Researcher: What surface does this minibinder cover on its target, a DUF3783 domain-containing protein from an unclassified Bacteroides?

The target sequence, possibly a single domain, is: MKEVLLYNLNNEKGKRIREVCASLSVSCRDITPADYLETIGALAGIVGYPRRHTPAGPAFGEEMMIFCDFNSDDIYNFLSRSKAAGIAPVHLKAALTPHNVQWNSLQIREELLKEHAAMNGGSAK

The 63-residue starting binder is: MRIRFSRRHRGFLEYLYRKLREMGLSDEEAEDIIERAYEKFLRKGEGSENSAVALVAFVLEER

This is the structural model for those sequences.
């Protein structure tokens, strides 16, 4: 039920993130370009969001995580434990919501990139 | 707590304040962290679809 969708984390960092997920009894899954144009609801297996067998979307390089079925405590616990384990932050992060459940991975990435770029003046250290 | 917030985020910021106090931070330390995190959040843009995730991340960064 609770699940983290992982993008561009098929590596040692992702392995450590999967260990955090296991310690919290949270499922996790790698999402590849073959699935980028499916809705997040379809990827999360939510009833009413069937897979449409879309073509592959364009690859991208940024790490990203999407938290499915996470409440406030779940988000806090995951991020706190990841920090305690010494895992470097994944900058593109989103929780699945009623608004974005119909979006695909590229649409969520685009929104997160816009938000990240807007902060470029505040990171001067 | 005396931090001025928008109505949309006040309840969640109070939740994060309580989490910081439960961890042993003083009222002043917790309020300072929340204020700095919220200032960063506002620069990111109000109305973000992912406000909860962003606020938690900023709070953890400031601690």
């Amino acid at each position: 039920m609770k699940e983290v969708l992982l993008y561009n984390l098929n590596n040692e960092k992702g392995k450590r993130i999967r260990e955090v997920c296991a310690s919290l009894s949270v499922s996790c899954r790698d999402i590849t370009p073959a699935d980028y144009l499916e809705t997040i609801g379809a990827l999360a297996g939510i009833v009413g969001y069937p897979r449409r067998h879309t073509p592959a979307g364009p690859a991208f390089g940024e790490e990203m995580m999407i938290f499915c079925d996470f409440n406030s405590d779940d988000i806090y616990n995951f991020l706190s434990r990841s920090k305690a384990a010494g895992i470097a932050p994944v900058h593109l992060k989103a929780a699945l919501t009623p608004h974005n459940v119909q979006w695909n991975s590229l649409q969520i990435r685009e929104e997160l990139l816009k938000e990240h770029a807007a902060m470029n003046g505040g990171s001067a250290k | 707590m005396r931090i001025r917030f928008s109505r949309r985020h006040r309840g969640f910021l109070e939740y994060l304040y309580r989490k910081l106090r439960e961890m042993g931070l003083s009222d002043e330390e917790a309020e300072d962290i929340i204020e700095r995190a919220y200032e960063k959040f506002l620069r990111k843009g109000e109305g973000s679809e992912n406000s909860a995730v962003a606020l938690v991340a900023f709070v953890l960064e400031e601690r």

Modeller: It covers the target helix running through Ser72, Asp73, Tyr76 and Leu79, the strand residues Phe67 and Lys93 to Ala95, and a helical patch at Glu115 and Met119. All structures and binding effects here are predicted from modelled interfaces, not measured.

Researcher: In the first trial, would Lys19Leu be a predicted gain or loss for binding?

Modeller: A large loss. Lys19, in the binder's first helix, forms a salt bridge with target Asp73 and lies against Tyr76. With leucine, no reliable binding mode emerges, plausibly because it cannot pair with the acid.

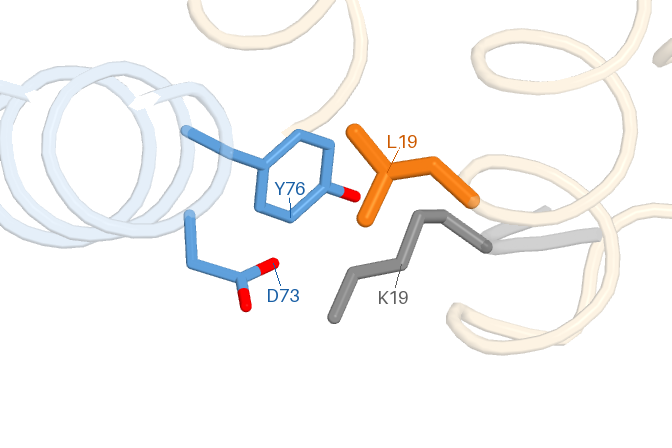
Lys19Leu overlaid on the earlier pose near target Asp73 and Tyr76, with the old side chain gray, the new one orange and target residues blue. The close-ups each come from a single predicted structure, whose polar contacts are dashed; the text goes by what most predictions agree on, which may be fewer bonds.

Researcher: How is predicted binding affected by Met23Ala, in the same helix?

Modeller: Positively. Methionine rests on target Tyr76, whereas alanine makes no lasting contact. Losing a contact doesn't explain a gain, though less bulk may ease crowding. This design becomes the current lead.

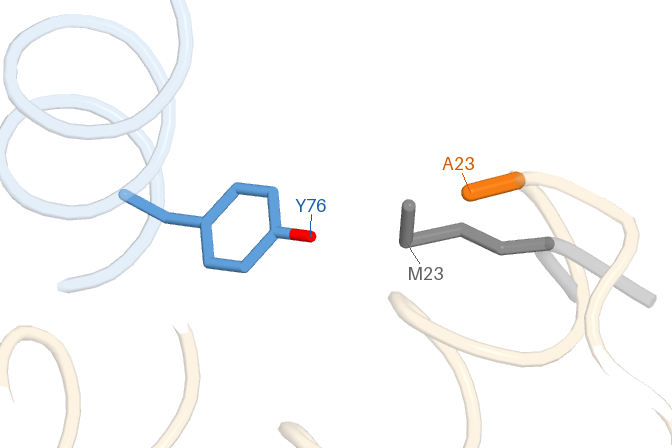
Met23Ala beside target Tyr76.

Researcher: Is it true that Ser48Asp + Ala57Met + Phe58Val would leave modelled binding unaffected?

Modeller: No, it would drop sharply, and the placement becomes uncertain. In the current lead, loop residue Ser48 grazes target Glu115. In the third helix, Ala57 brushes target Leu79 and Lys93, and Phe58 sits against Met119. Charge repulsion, crowding or lost packing could each contribute.

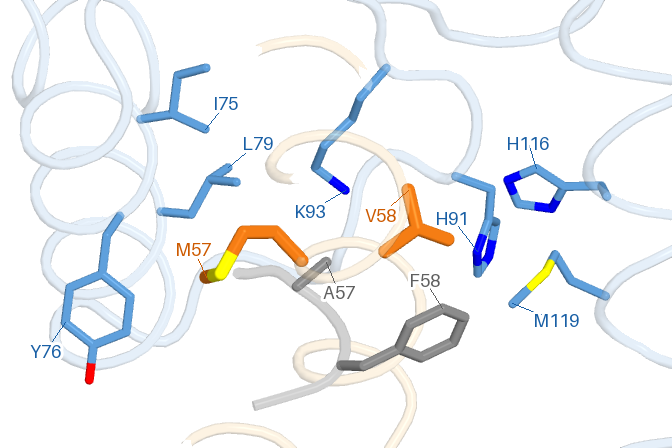
Ala57Met and Phe58Val among target Ile75, Tyr76, Leu79, Lys93 and Met119.

Researcher: Would Arg63Lys, at the binder's C-terminus, be an expected gain or loss?

Modeller: Neither, so the current lead stays. Both positive side chains only skim target Tyr76. Elsewhere, binder Glu49 gains packing with target Glu111, while binder Leu16 loses it with Tyr76.

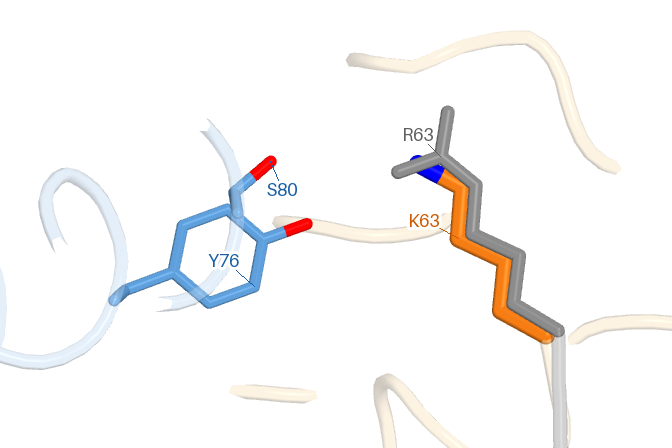
Arg63Lys near target Tyr76 and Ser80.

Researcher: How does computed binding respond to Glu61Asp, in the third helix?

Modeller: It hardly changes, and the edit isn't kept. Glutamate has no consistent partner, and aspartate only brushes target Lys83. Shortening an acid at the margin seems to matter little.

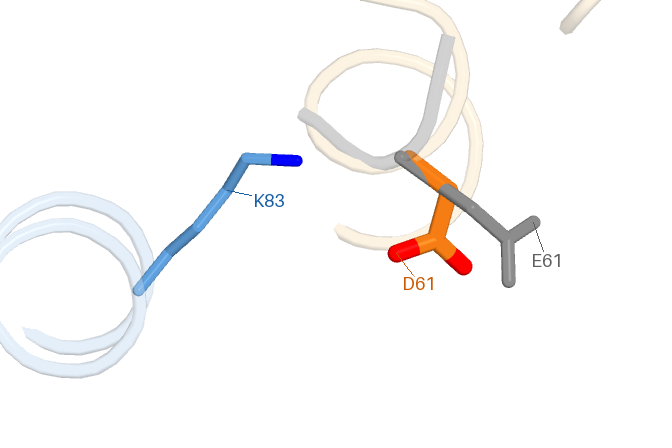
Glu61Asp near target Lys83.

Researcher: Would Phe12Asn, in the first helix, leave predicted binding unaffected?

Modeller: No, it would fall steeply. The phenylalanine ring covers target Ser72, which the smaller, polar asparagine scarcely reaches. Broad packing appears to count here, even against a polar residue.

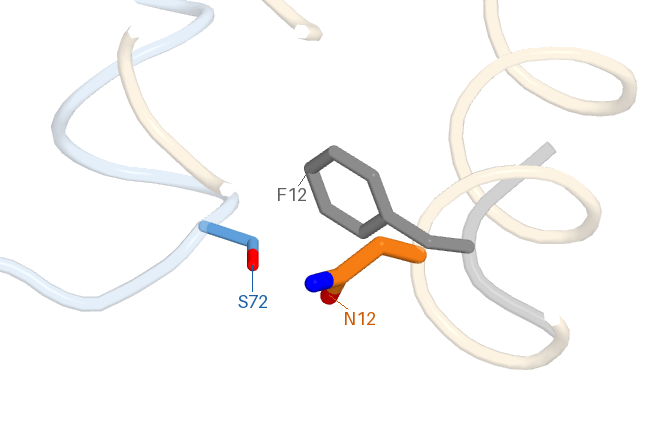
Phe12Asn beside target Ser72.

Researcher: Is the loop edit Ser48Asn a modelled gain or loss?

Modeller: Neither one, so serine stays. Both residues make glancing contact with target Glu115, suggesting that either small, neutral, polar side chain fits.

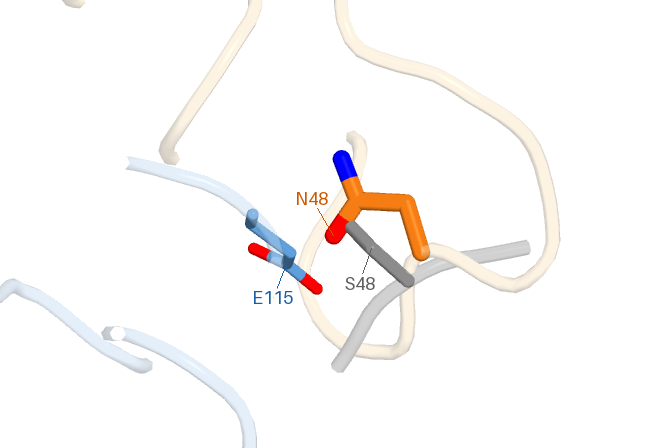
Ser48Asn beside target Glu115.

Researcher: How is expected binding affected by Glu49Lys, next along the loop?

Modeller: Very negatively. Glutamate hydrogen-bonds to target His99 and nestles against it and Trp103. With lysine, the binder has no dependable position. A long, positive side chain may be a poor neighbour for that histidine.

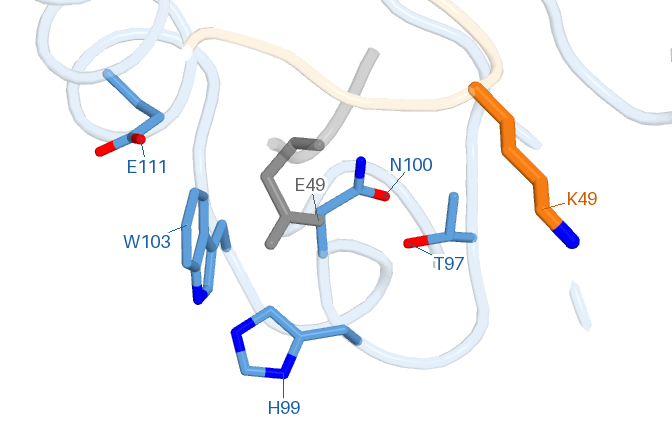
Glu49Lys overlaid on the earlier pose near target His99, Trp103 and Glu111.

Researcher: Is it true that Leu20Ile would make no difference to predicted binding?

Modeller: No, it would drop greatly, with no convincing complex. Leu20 only grazes target Tyr76, so the contacts don't explain this. Isoleucine branches close to the backbone and might disturb the binder's first helix.

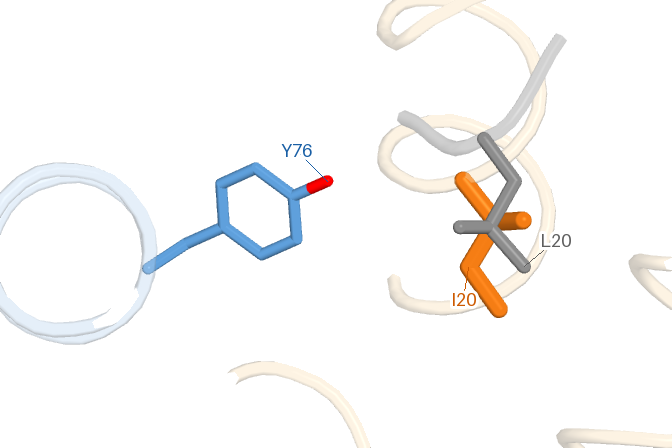
Leu20Ile overlaid on the earlier pose beside target Tyr76.

Researcher: Would Tyr15Ile, also in that helix, be a computed gain or loss?

Modeller: A heavy loss. Tyrosine lies across target Ser72 and Asp73, hydrogen-bonding to both the side chain and backbone of Asp73. Isoleucine has neither ring nor hydroxyl, which may be why its binding mode is unresolved.

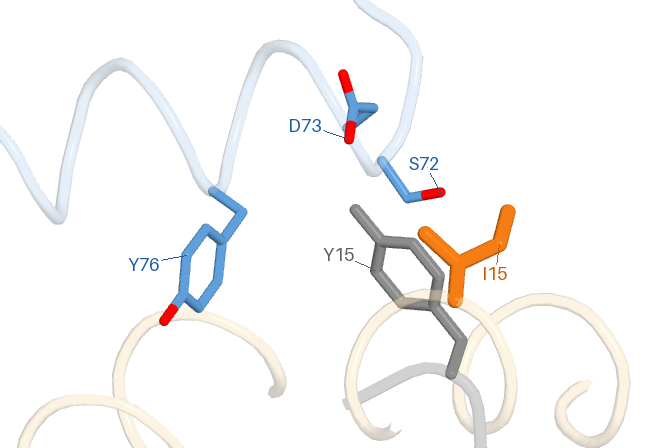
Tyr15Ile near target Ser72, Asp73 and Tyr76.

Researcher: What does Asn50Trp do to modelled binding?

Modeller: It weakens it greatly. This loop asparagine tucks against Ala94 on the target's strand. The tryptophan variant cannot be placed with confidence, probably because its large ring lacks room.

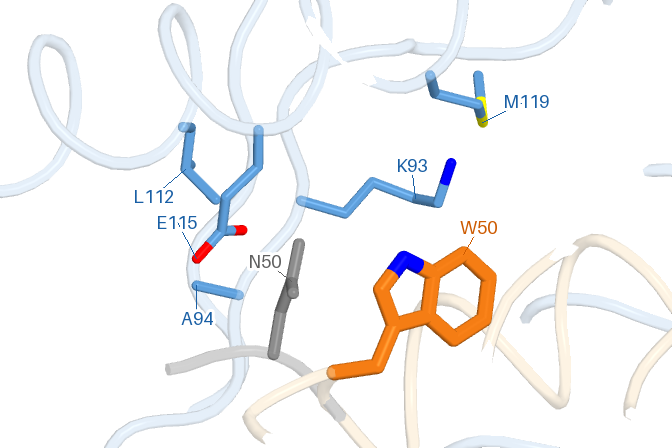
Asn50Trp overlaid on the earlier pose near target Ala94, Leu112 and Glu115.

Researcher: Would predicted binding be unaffected by Val53Glu, in the third helix?

Modeller: No, it would plunge. Valine fills a largely nonpolar pocket formed by target Phe67, Ile75, Lys93 and Ala95. Glutamate yields no trustworthy fit, and the likely cost is burying a charge, even with a lysine nearby.

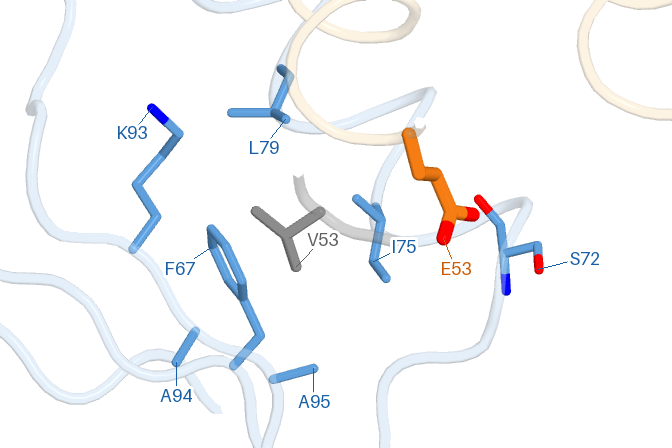
Val53Glu overlaid on the earlier pose among target Phe67, Ile75, Lys93 and Ala95.

Researcher: Is Lys19Gln + Val53Ile + Val56Asp an expected gain or loss?

Modeller: A large loss, with no well-defined complex. Glutamine cannot keep the salt bridge to target Asp73, and isoleucine adds bulk in the pocket. Aspartate puts a charge where binder Val56 meets target Ile75, Tyr76 and Leu79. The effects can't be separated.

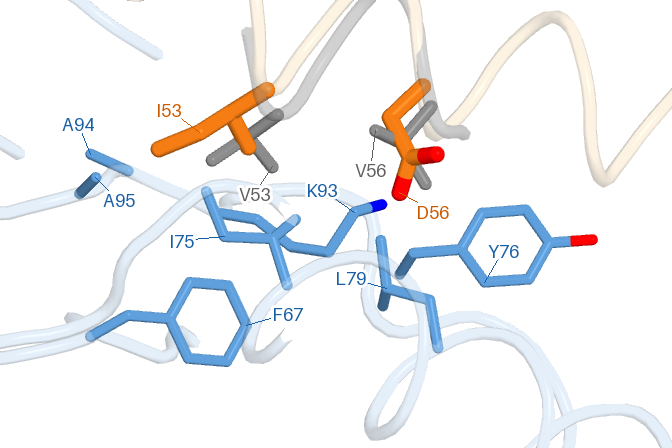
Val53Ile and Val56Asp overlaid on the earlier pose near target Phe67, Ile75, Tyr76 and Leu79.

Researcher: How is computed binding affected by Tyr15Leu + Glu49Val + Asn50Pro?

Modeller: It is far weaker. Leucine only skims target Ser72 and Asp73, without tyrosine's hydrogen bonds. Valine loses hold of target His99 and Trp103, and proline trades packing on Ala94 for a faint touch of Glu115. Binder Lys44 also loses its salt bridge to target Glu115, and binder Phe58 leaves Met119. No single edit can be blamed.

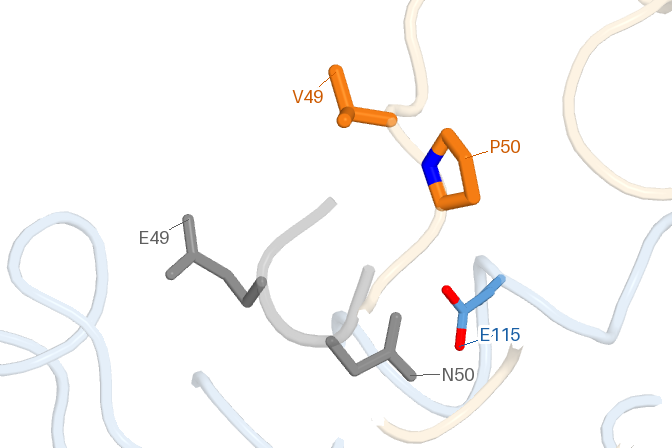
Glu49Val and Asn50Pro near target Glu115, with the old binder overlaid on the new pose.

Researcher: Is it true that Val56Leu would leave predicted binding unchanged?

Modeller: No, it would drop sharply. Valine, in the binder's third helix, fits against target Ile75, Tyr76 and Leu79, but leucine gives no assured placement. Both are hydrophobic, so size or shape seems to be the constraint.

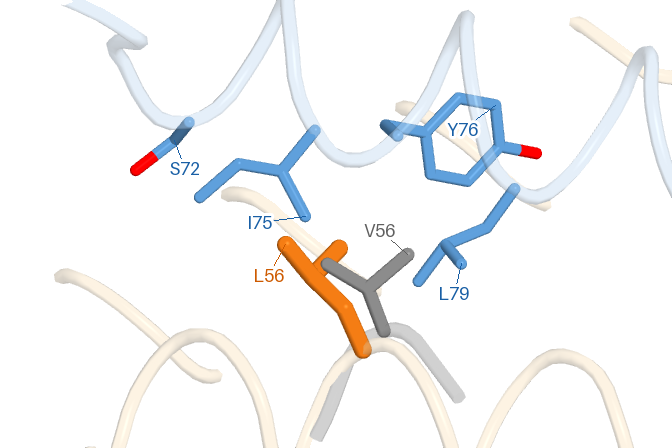
Val56Leu among target Ile75, Tyr76 and Leu79.

Researcher: Would Tyr15Val be a modelled gain or loss?

Modeller: A large loss. Valine still contacts target Ser72 and Asp73, but tyrosine's hydrogen bonds disappear. Binder Arg18 gains a salt bridge to target Asp73, and binder Lys19 a hydrogen bond to Asn77, without making up the difference. Alongside the isoleucine result, this suggests that aliphatic packing cannot replace the ring and hydroxyl.

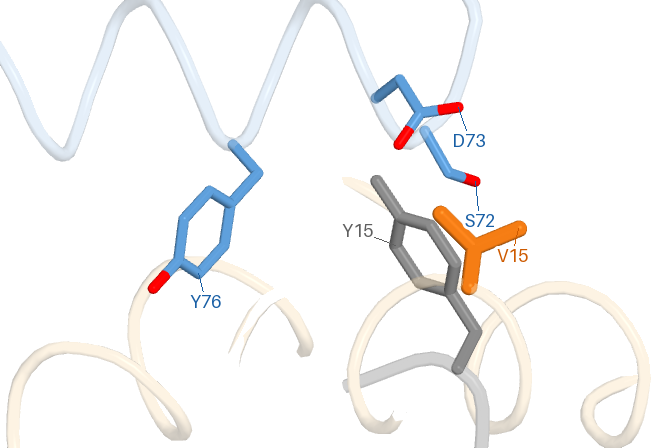
Tyr15Val near target Ser72, Asp73 and Tyr76.

Researcher: How does Leu60Ala, in the third helix, affect expected binding?

Modeller: Very negatively. Leucine spans target Tyr76, Leu79 and Ser80. Alanine is presumably too short to cover that patch, and the binder's position becomes unclear.

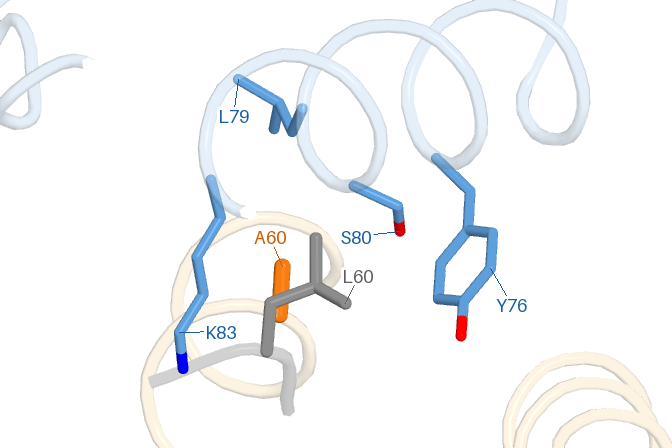
Leu60Ala near target Tyr76, Leu79 and Ser80.

Researcher: Would Leu20Glu leave predicted binding unaffected?

Modeller: No, it would rise. Where leucine just brushes target Tyr76, glutamate forms a hydrogen bond to it, although binder Leu16 loses its packing on that ring. Unlike isoleucine, glutamate offers a polar partner and suits a helix well, which may explain the difference. The current lead now carries Met23Ala + Leu20Glu.

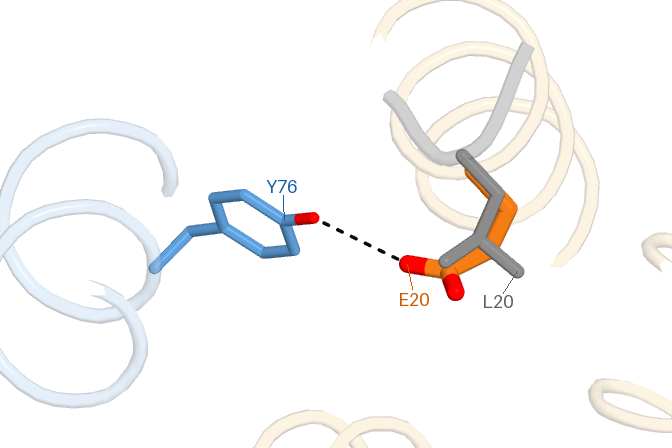
Leu20Glu beside target Tyr76.

Researcher: Is Lys19Arg + Gly45Ala + Glu49Ser a computed gain or loss?

Modeller: A gain, and all three are kept. In the current lead, Lys19 only rests on target Tyr76. Arginine retains that packing, forms a salt bridge with Asp73 and hydrogen-bonds to Asn77, as its broad charged tip allows. In the binder's loop, Ala45 lightly touches target Met119, where glycine has no steady contact. Ser49 gives up glutamate's packing on target His99 and Trp103 and its backbone hydrogen bond to Glu115, merely grazing Thr97 and Glu115.

Binder Leu16 returns to target Tyr76, while binder Lys44 loses its packing and salt bridge with Glu115. Arginine is a plausible contributor, but no variant isolates it.

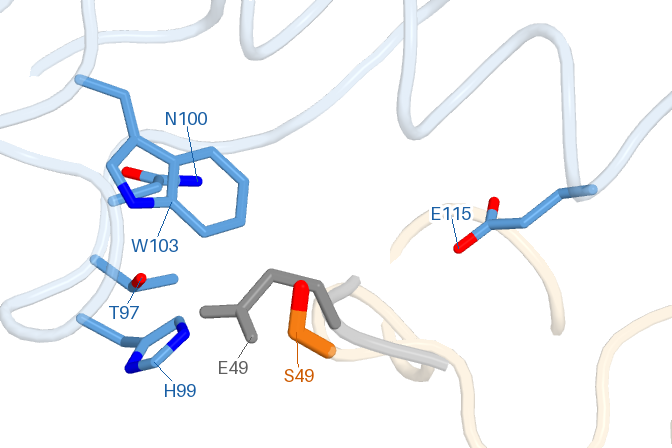
Glu49Ser near target Thr97, His99, Trp103 and Glu115.

Researcher: Which design is best overall?

Modeller: The one carrying Lys19Arg + Leu20Glu + Met23Ala + Gly45Ala + Glu49Ser. It is predicted to bind far better than the start, with a confidently modelled interface.

Its sequence is: MRIRFSRRHRGFLEYLYRREREAGLSDEEAEDIIERAYEKFLRKAEGSSNSAVALVAFVLEER

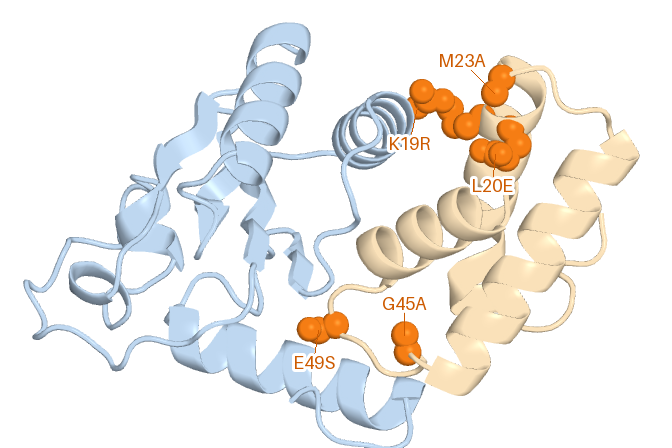
The final complex, with the target pale blue, the binder pale orange and side chains that differ from the start as orange spheres.

Researcher: What does this target want from a binder?

Modeller: The predictions favor a close-fitting nonpolar centre on the binder's third helix: Val53 in the pocket by target Phe67 and Ile75, Val56 against Ile75, Tyr76 and Leu79, and Leu60 over Leu79 and Ser80. Binder Phe58 also covers target Met119, though it is never changed alone.

On the first helix, they favor aromatic Phe12 and Tyr15 over target Ser72 and Asp73, a positive residue at 19 to meet Asp73, glutamate at 20 to hydrogen-bond with Tyr76, and a small residue at 23. The loop appears to suit compact polar residues at 48 and 50, and the best design has serine at 49. Positions 61 and 63 accept conservative swaps.

The predictions argue against charge at binder position 53, extra bulk at 50 or 56, shrinking 12 or 60, aliphatic replacements at 15 or 19, isoleucine at 20 and lysine at 49.